# Side-chain requirements of a minibinder against 7,8-dihydroneopterin aldolase

The target is 7,8-dihydroneopterin aldolase from a Bacteroidales bacterium.

Target sequence: MAIIEIERMHFYAHHGCYEEERVIGTYFTVDCKLDCDVRFAAKEDDLNKTVNYQTVYTLIQVELKKTSLLLEHIAYRIIKKIQAQFPQIKHVEVKISKLNPPMGGKIGAVSVTLSDKDID

Starting binder sequence: GLLSEEELKRYRKIIEETIREFKEKKGDDYTPEDVGKAFQEVLRRIGRKFSKEELDVIKREFSYLQYKIMNQ

The predicted pose of the binder on its target:
């Protein structure tokens, strides 16, 4: 079993419970962790036998463009899209971070981590 | 693109100054509603009308500078 990670994917997007957030937008990061069997792809040097991380990034990008109220909802949609595209994945974990949110104090990020165990 | 380099330079200065003013006045009480008020004040200070596409550029510039200032 191997773990494929795509870390610190940066997006400008329009998510949040405040109308101002959905109008103006701000910056988010996504971290994605996938458990999959890559032994055959590793032995055979076969791209078709592993998870294409470019495809994963594109799926995440599409979901990040869909304005949402809750970070949990974005994470849920991403997990479901990854599972649908790559049925061979045994575990999916997604972390969504809203960077430097204006919440009254100095806060580096507010994050939600969700996995397939949490929603299946 | 849509806005000249000279216009963008001027707008970035206005954006940065306005955000710092609101953040300084509000301190720990600076909220997304205050971010919205700061954005409206930026538009007022620039004083020209923008197309929808130009406004999207201003929103991106505002969001970037807001992010940078909050990250100080």
């Amino acid at each position: 079993m191997a773990i494929i990670e795509i870390e610190r994917m940066h997006f400008y997007a329009h998510h949040g419970c405040y109308e101002e957030e959905r109008v103006i937008g701000t910056y988010f990061t996504v971290d994605c962790k996938l458990d999959c069997d890559v032994r055959f792809a590793a032995k055979e040097d076969d791209l078709n036998k592993t998870v294409n991380y470019q495809t994963v990034y594109t799926l995440i990008q599409v979901e990040l463009k869909k304005t949402s109220l809750l970070l949990e909802h974005i994470a849920y949609r991403i997990i479901k899209k990854i599972q649908a595209q790559f049925p061979q994945i045994k575990h999916v974990e997604v972390k969504i971070s809203k960077l430097n949110p204006p919440m009254g104090g100095k806060i580096g990020a507010v994050s939600v981590t969700l996995s397939d165990k949490d929603i299946d | 693109g849509l806005l000249s380099e000279e216009e963008l330079k001027r707008y970035r200065k206005i954006i940065e100054e306005t955000i710092r003013e609101f953040k300084e006045k509000k301190g720990d009480d600076y909220t997304p509603e205050d971010v919205g008020k700061a954005f409206q004040e930026v538009l007022r200070r620039i004083g020209r009308k923008f197309s929808k596409e130009e406004l999207d550029v201003i929103k991106r510039e505002f969001s970037y500078l807001q992010y940078k200032i909050m990250n100080q």

All structures here are computed, and each outcome comes from comparing predictions rather than measurements.

## Helix 3 and the target's Tyr12 and Ile24

Taken alone, the E54Q variant may well bind as tightly as the starting design, which serves as the reference until a variant improves on it. Position 54, in the binder's helix 3, makes no stable contact with the target as either glutamate or glutamine, so its charge seems unimportant.

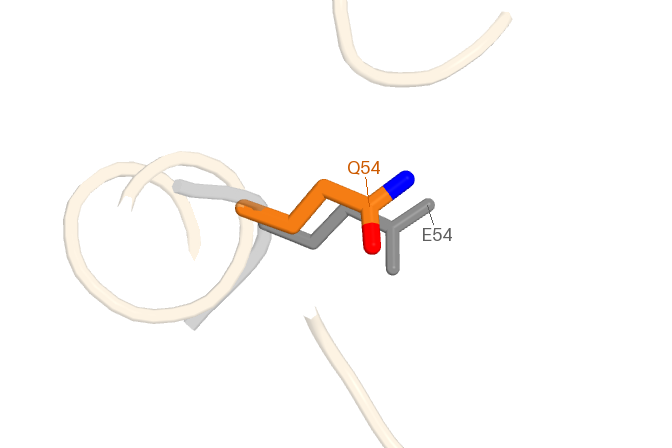
E54Q, with the old side chain gray and the new one orange; target residues, blue in other close-ups, are too distant to appear. Each close-up shows one of several predicted models, with close polar atoms joined by dashes; only those that persist from model to model count as bonds in the text.

Introducing R60L and F62L into helix 3 leaves the predicted affinity about the same, and neither mutation is kept. Leu60 rests against the target's Tyr12 as arginine does, but Leu62 only grazes the target's Ile24, where phenylalanine packs. The binder's Lys59 also loses its hold on the target's Val23, at no evident net cost.

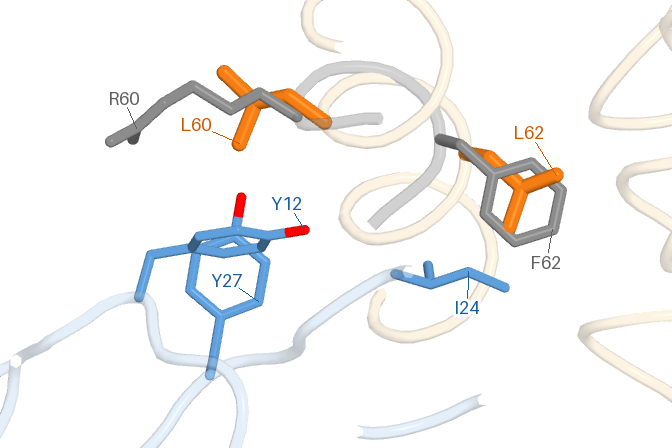
R60L and F62L beside the target's Tyr12, Ile24 and Tyr27.

## Helix 2 and the binder's C-terminus

Next to the reference, the F39S variant is predicted to bind far worse. Phe39, in helix 2, lies against the target's Ile24, whereas the serine variant cannot be placed reliably on the target. A small polar side chain probably cannot replace the ring's hydrophobic bulk, and Phe39 stays.

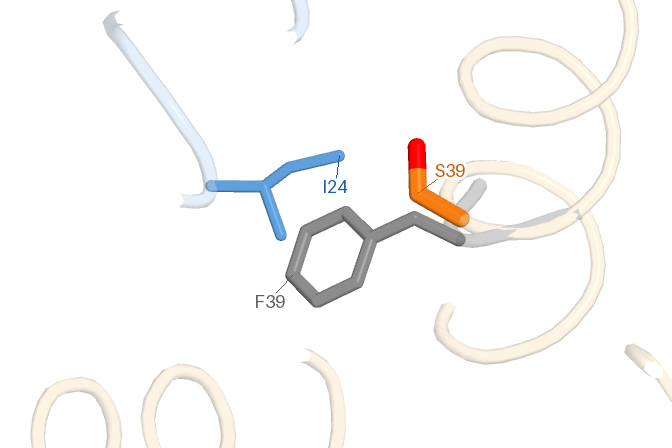
F39S, overlaid on the earlier design's pose, with the target's Ile24.

The combination of G36Q and N71T is expected to hurt binding and is discarded. Gly36 in helix 2 skims the target's Glu20 and Ile24, while Asn71 in helix 3 meets the target's Asn100. Glutamine might crowd the first site, or threonine fit the second poorly, but the variant's binding mode is too uncertain to tell.

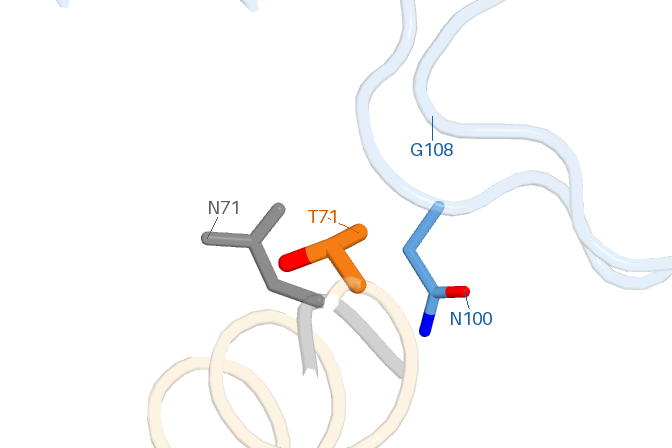
N71T near the target's Asn100 and Gly108.

For Q72G, the comparison with the reference points to weaker predicted binding. The binder's terminal Gln72 only brushes the target's Lys106, yet the glycine variant has no well-defined position on the target. So slight a contact does not explain the loss, but Gln72 is retained.

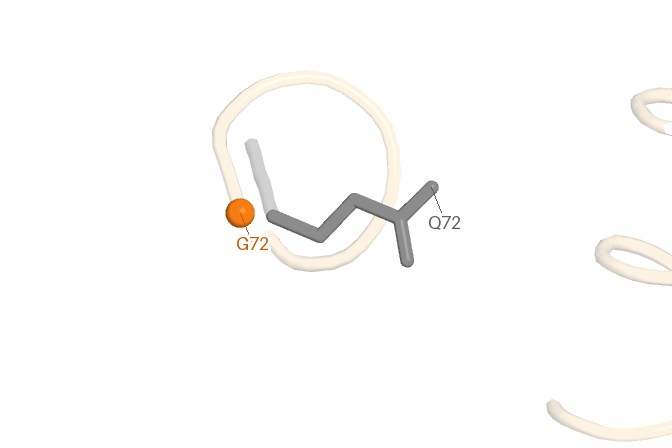
Q72G, with no target residue near enough to be drawn.

Given G27T and F39L, binding is expected to be greatly diminished, and the reference stands. The binder's loop residue Gly27 lightly touches the target's Gly104, and its Phe39 covers the target's Ile24; no dependable complex emerges once both are replaced. Losing the ring is a plausible cause after F39S, although threonine could also strain the loop.

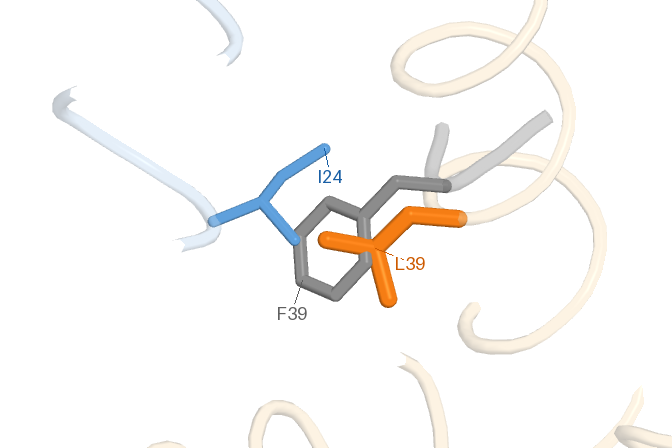
F39L next to the target's Ile24.

## Helix 2 and the loop facing the target's Pro102

On its own, the V35L variant is predicted to bind about as tightly as the reference and is not adopted. Leucine, like valine, reaches from helix 2 to the target's Pro102 and finds no further partner. Elsewhere, the binder's Asp28 gains contact with the target's Gly105, while the binder's Met70 leaves Pro102 and its Tyr67 loses a backbone hydrogen bond to the target's Asn100.

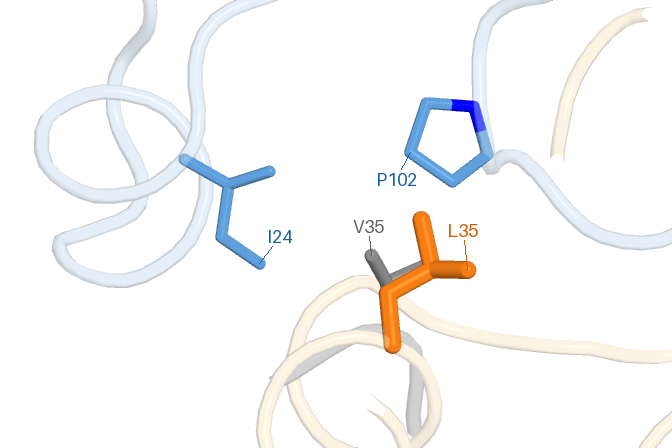
V35L with the target's Ile24 and Pro102.

Introducing V35F into the binder raises its predicted affinity, and this variant becomes the reference. Where valine meets only the target's Pro102, phenylalanine also reaches its Glu20, Ile24 and Thr26. The broad ring appears to fill the space between two separate stretches of the target chain. That seems to outweigh the binder's Pro32 slipping off the target's Glu21 and Pro102, and the loss of the same Tyr67 backbone bond as with leucine.

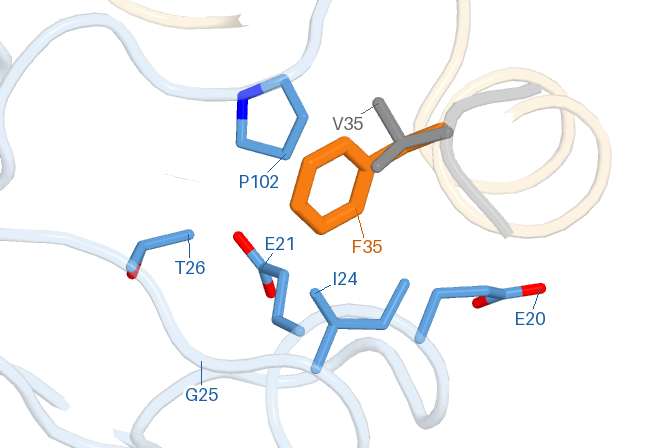
V35F among the target's Glu20, Glu21, Ile24, Gly25, Thr26 and Pro102.

Next to this new reference, the Y30F variant binds equally well in the prediction, so Tyr30 stays. This binder loop residue loses contact with the target's Met103 but keeps its packing against Pro102 and its main-chain hydrogen bond with Gly104. Neither surviving interaction needs the hydroxyl, which may explain the tolerance.

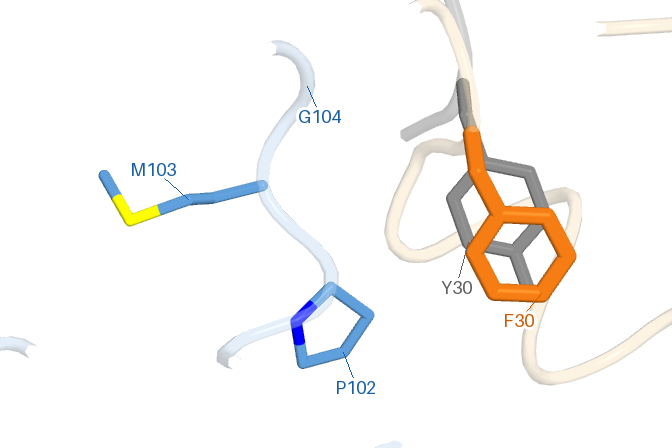
Y30F beside the target's Pro102, Met103 and Gly104.

The D28L mutation is predicted to be neutral for binding and is not carried forward. Asp28, in the same binder loop, sits at the fringe of the target's Gly104 and Gly105, whereas leucine packs against Gly105 and forms a main-chain hydrogen bond with it. Added contact at this edge brings no apparent benefit.

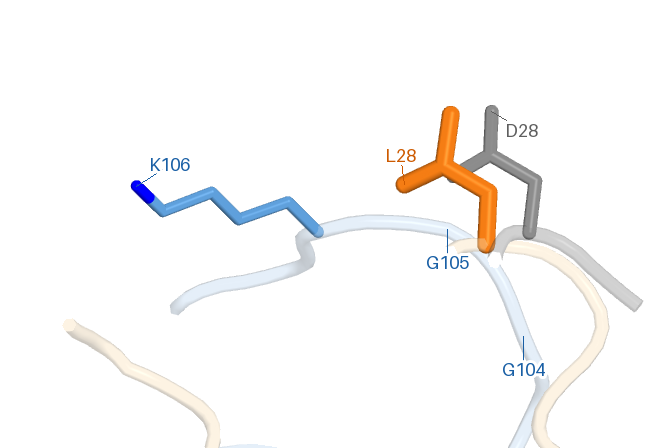
D28L alongside the target's Gly104, Gly105 and Lys106.

For F35M with F39I, computed binding is worse than that of the reference, so both phenylalanines remain. Met35 keeps the target's Glu20, Ile24 and Pro102 but trades Thr26 for Glu21, and Ile39 still meets Ile24. Despite some new packing elsewhere, the binder's Lys59 and Arg60 lose hydrogen bonds to the target's Val23 and Tyr27, respectively. Flat rings may seat helix 2 better than aliphatic chains, though this step cannot apportion the loss.

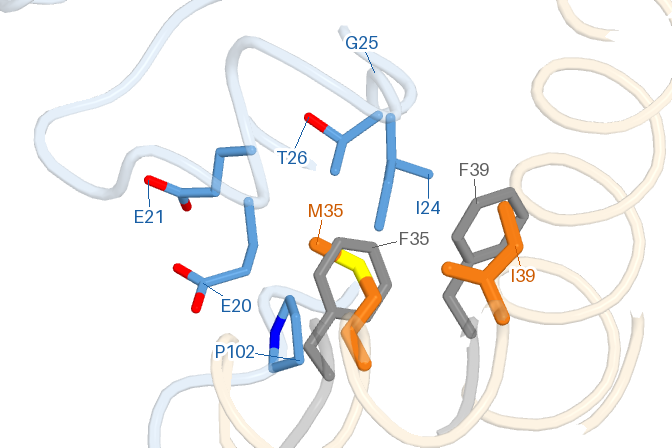
F35M and F39I with the target's Glu20, Glu21, Ile24, Thr26 and Pro102.

## The two helices along the target's Glu20 and Tyr27

Given E33Q, binding is expected to be unaltered, and the reference is kept. Glu33 in helix 2 makes only glancing contact with the target's Glu20, and glutamine does likewise with the target's Tyr18 and Glu20. Simply removing a negative charge near this acidic residue appears to achieve little.

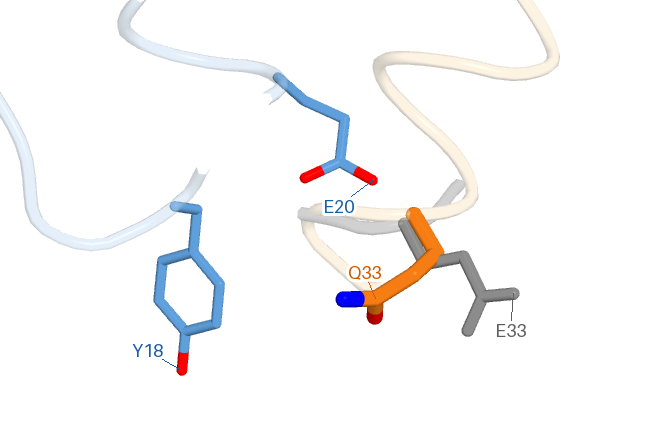
E33Q near the target's Tyr18 and Glu20.

Taken together, E33L and Y64F give a variant expected to bind as tightly as the reference, and neither is adopted. The binder's Leu33 stays at the margin of the target's Glu20. In helix 3, Phe64 leans on the target's Tyr27 just as tyrosine does, suggesting that the ring suffices for this contact.

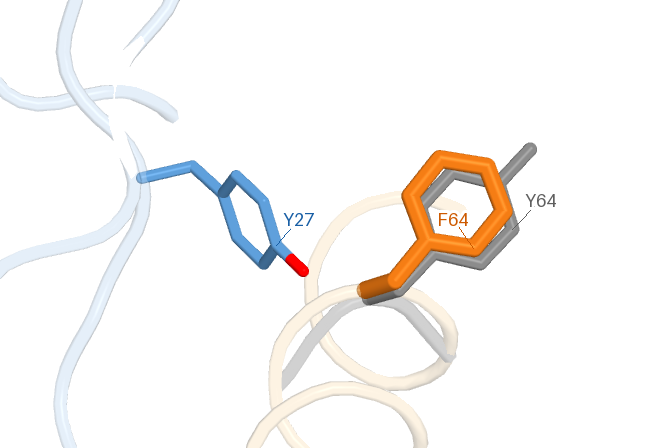
Y64F against the target's Tyr27.

Introducing D28E and R60L sharply lowers the predicted affinity, and both are dropped. The binder's Glu28 is as marginal to the target's Gly104 and Gly105 as aspartate is. Its Leu60 keeps contact with the target's Tyr12 but lacks the bond from the Arg60 backbone to the target's Tyr27. These modest changes do not readily explain so large a fall, particularly as R60L is tolerated alongside F62L in the starting design.

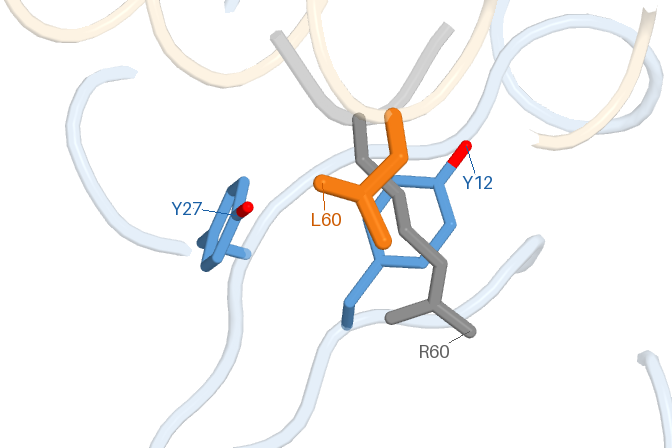
R60L with the target's Tyr12 and Tyr27.

Compared with the reference, the S63Q variant is predicted to bind far worse and is set aside. Ser63 in helix 3 hydrogen-bonds to the backbone of the target's Gly25 and touches its Tyr27. Glutamine preserves both interactions, adds packing with the target's Tyr12 and Thr26, and bonds to Thr26. However, the binder's Tyr30, Phe35 and Lys59 lose packing against the target's Pro102, Thr26 and Val23, respectively. The longer side chain probably acts as a wedge, gaining contacts at the expense of the surrounding fit.

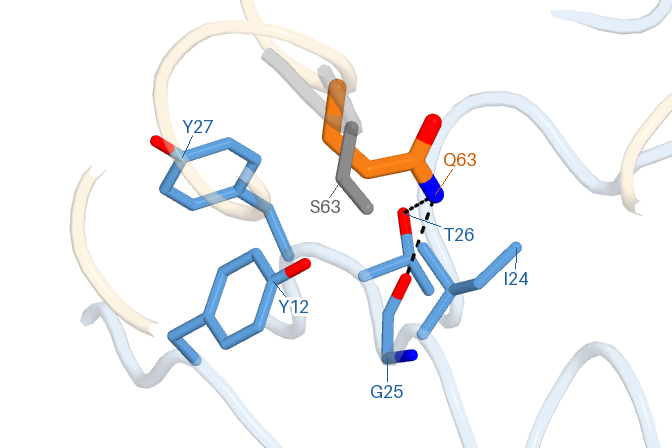
S63Q among the target's Tyr12, Ile24, Gly25, Thr26 and Tyr27.

## The target's Glu20, Asn100 and Tyr12

The pairing of E33K and Y67R is predicted to help binding greatly, and this variant becomes the reference. Unlike glutamate, the binder's Lys33 packs against the target's Glu20 and forms a salt bridge with it. In helix 3, Arg67 keeps tyrosine's contacts with the target's Leu99 and Asn100, adds its Tyr27, and hydrogen-bonds to Asn100. The binder's Gln66 also settles onto the target's Pro102.

Charge complementarity would fit the neutral results with glutamine and leucine at position 33, while arginine offers both a long packing surface and hydrogen-bond donors. Neither mutation is tested alone, so the gain belongs to the pair.

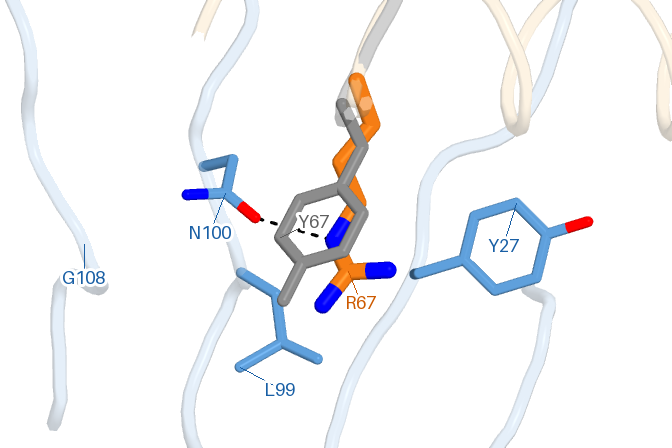
Y67R beside the target's Tyr27, Leu99, Asn100 and Gly108.

For R60E with N71L, predicted binding falls below that of the new reference, which is retained. The binder's Glu60 preserves arginine's contacts with the target's Tyr12 and Tyr27 and adds a backbone hydrogen bond to Tyr12. Its Leu71 still touches the target's Asn100 but cannot form asparagine's side-chain hydrogen bond, a possible source of the loss.

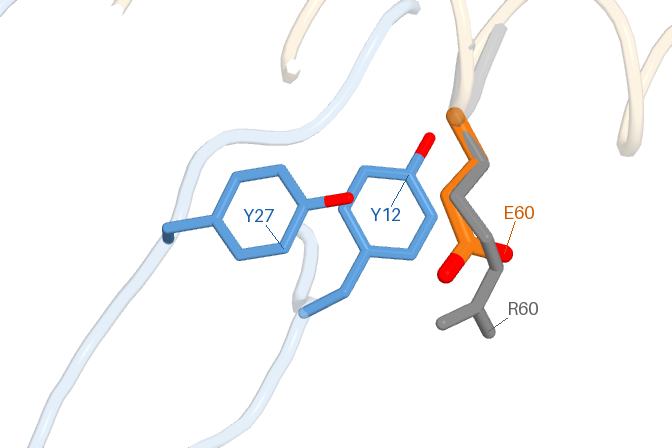
R60E near the target's Tyr12 and Tyr27.

Given F35K and Q72Y, much weaker binding is expected, and neither mutation is kept. In the reference, the binder's Phe35 spans the target's Glu20, Ile24, Thr26 and Pro102, and its Gln72 backbone bonds to the target's Lys106. The variant yields no trustworthy arrangement of the two chains. Putting a charge into the ring's largely nonpolar site is a likely cause, although Tyr72 may contribute.

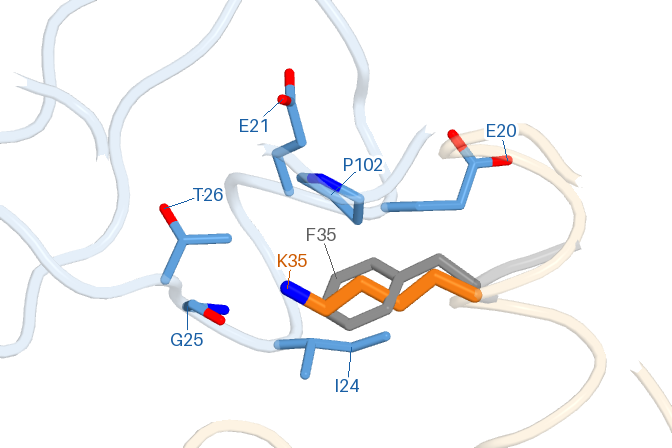
F35K, superimposed on the earlier design's pose, with the target's Glu20, Ile24, Thr26 and Pro102.

Taken alone, the R60E variant is predicted to bind about as tightly as the reference and does not replace it. Glu60 still lies against the target's Tyr12, and its backbone hydrogen bond shifts there from the target's Tyr27. The binder's Ser63 and Gln66 lose packing with the target's Tyr27 and Pro102, respectively. Since this charge reversal is tolerated, N71L is the likelier cause of the earlier loss with R60E and N71L.

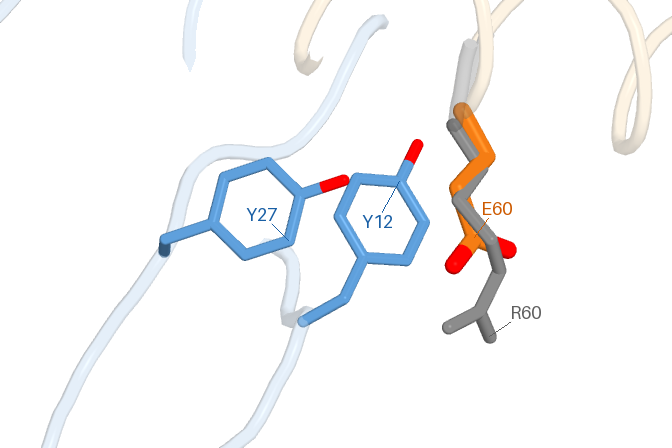
R60E as a single mutation, with the target's Tyr12 and Tyr27.

## The interface as a whole

The best design carries V35F, E33K and Y67R. Its interface is modelled with confidence, and its predicted binding is far better than that of the starting design.

Final binder sequence: GLLSEEELKRYRKIIEETIREFKEKKGDDYTPKDFGKAFQEVLRRIGRKFSKEELDVIKREFSYLQRKIMNQ

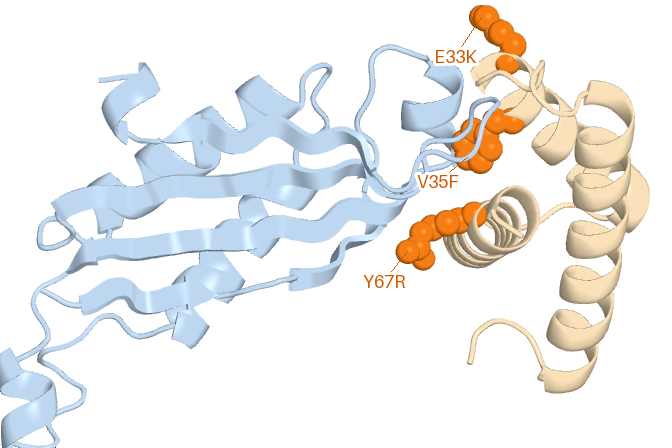
The final complex, with the target pale blue, the binder pale orange and the side chains changed by E33K, V35F and Y67R as orange spheres.

The predictions favor a binder with aromatic rings on helix 2: Phe35 bridging the target's Ile24, Thr26 and Pro102, and Phe39 covering Ile24. Around these, they favor Lys33 and Arg67 together, facing the target's Glu20 and Asn100. On helix 3, a small hydrogen-bonding Ser63 suits the target's Gly25 backbone, and Asn71 appears useful as a polar partner for Asn100. The binder's rings at 30 and 64 can do without their hydroxyls, and its position 54 needs no charge.

The predictions disfavor serine at binder position 39, glutamine at 63 and glycine at 72. Paired mutations also caution, less directly, against replacing either helix 2 ring with an aliphatic or charged side chain, and against combining Glu28 with Leu60. Extra contacts are not favored for their own sake, least of all when they displace the packing around them.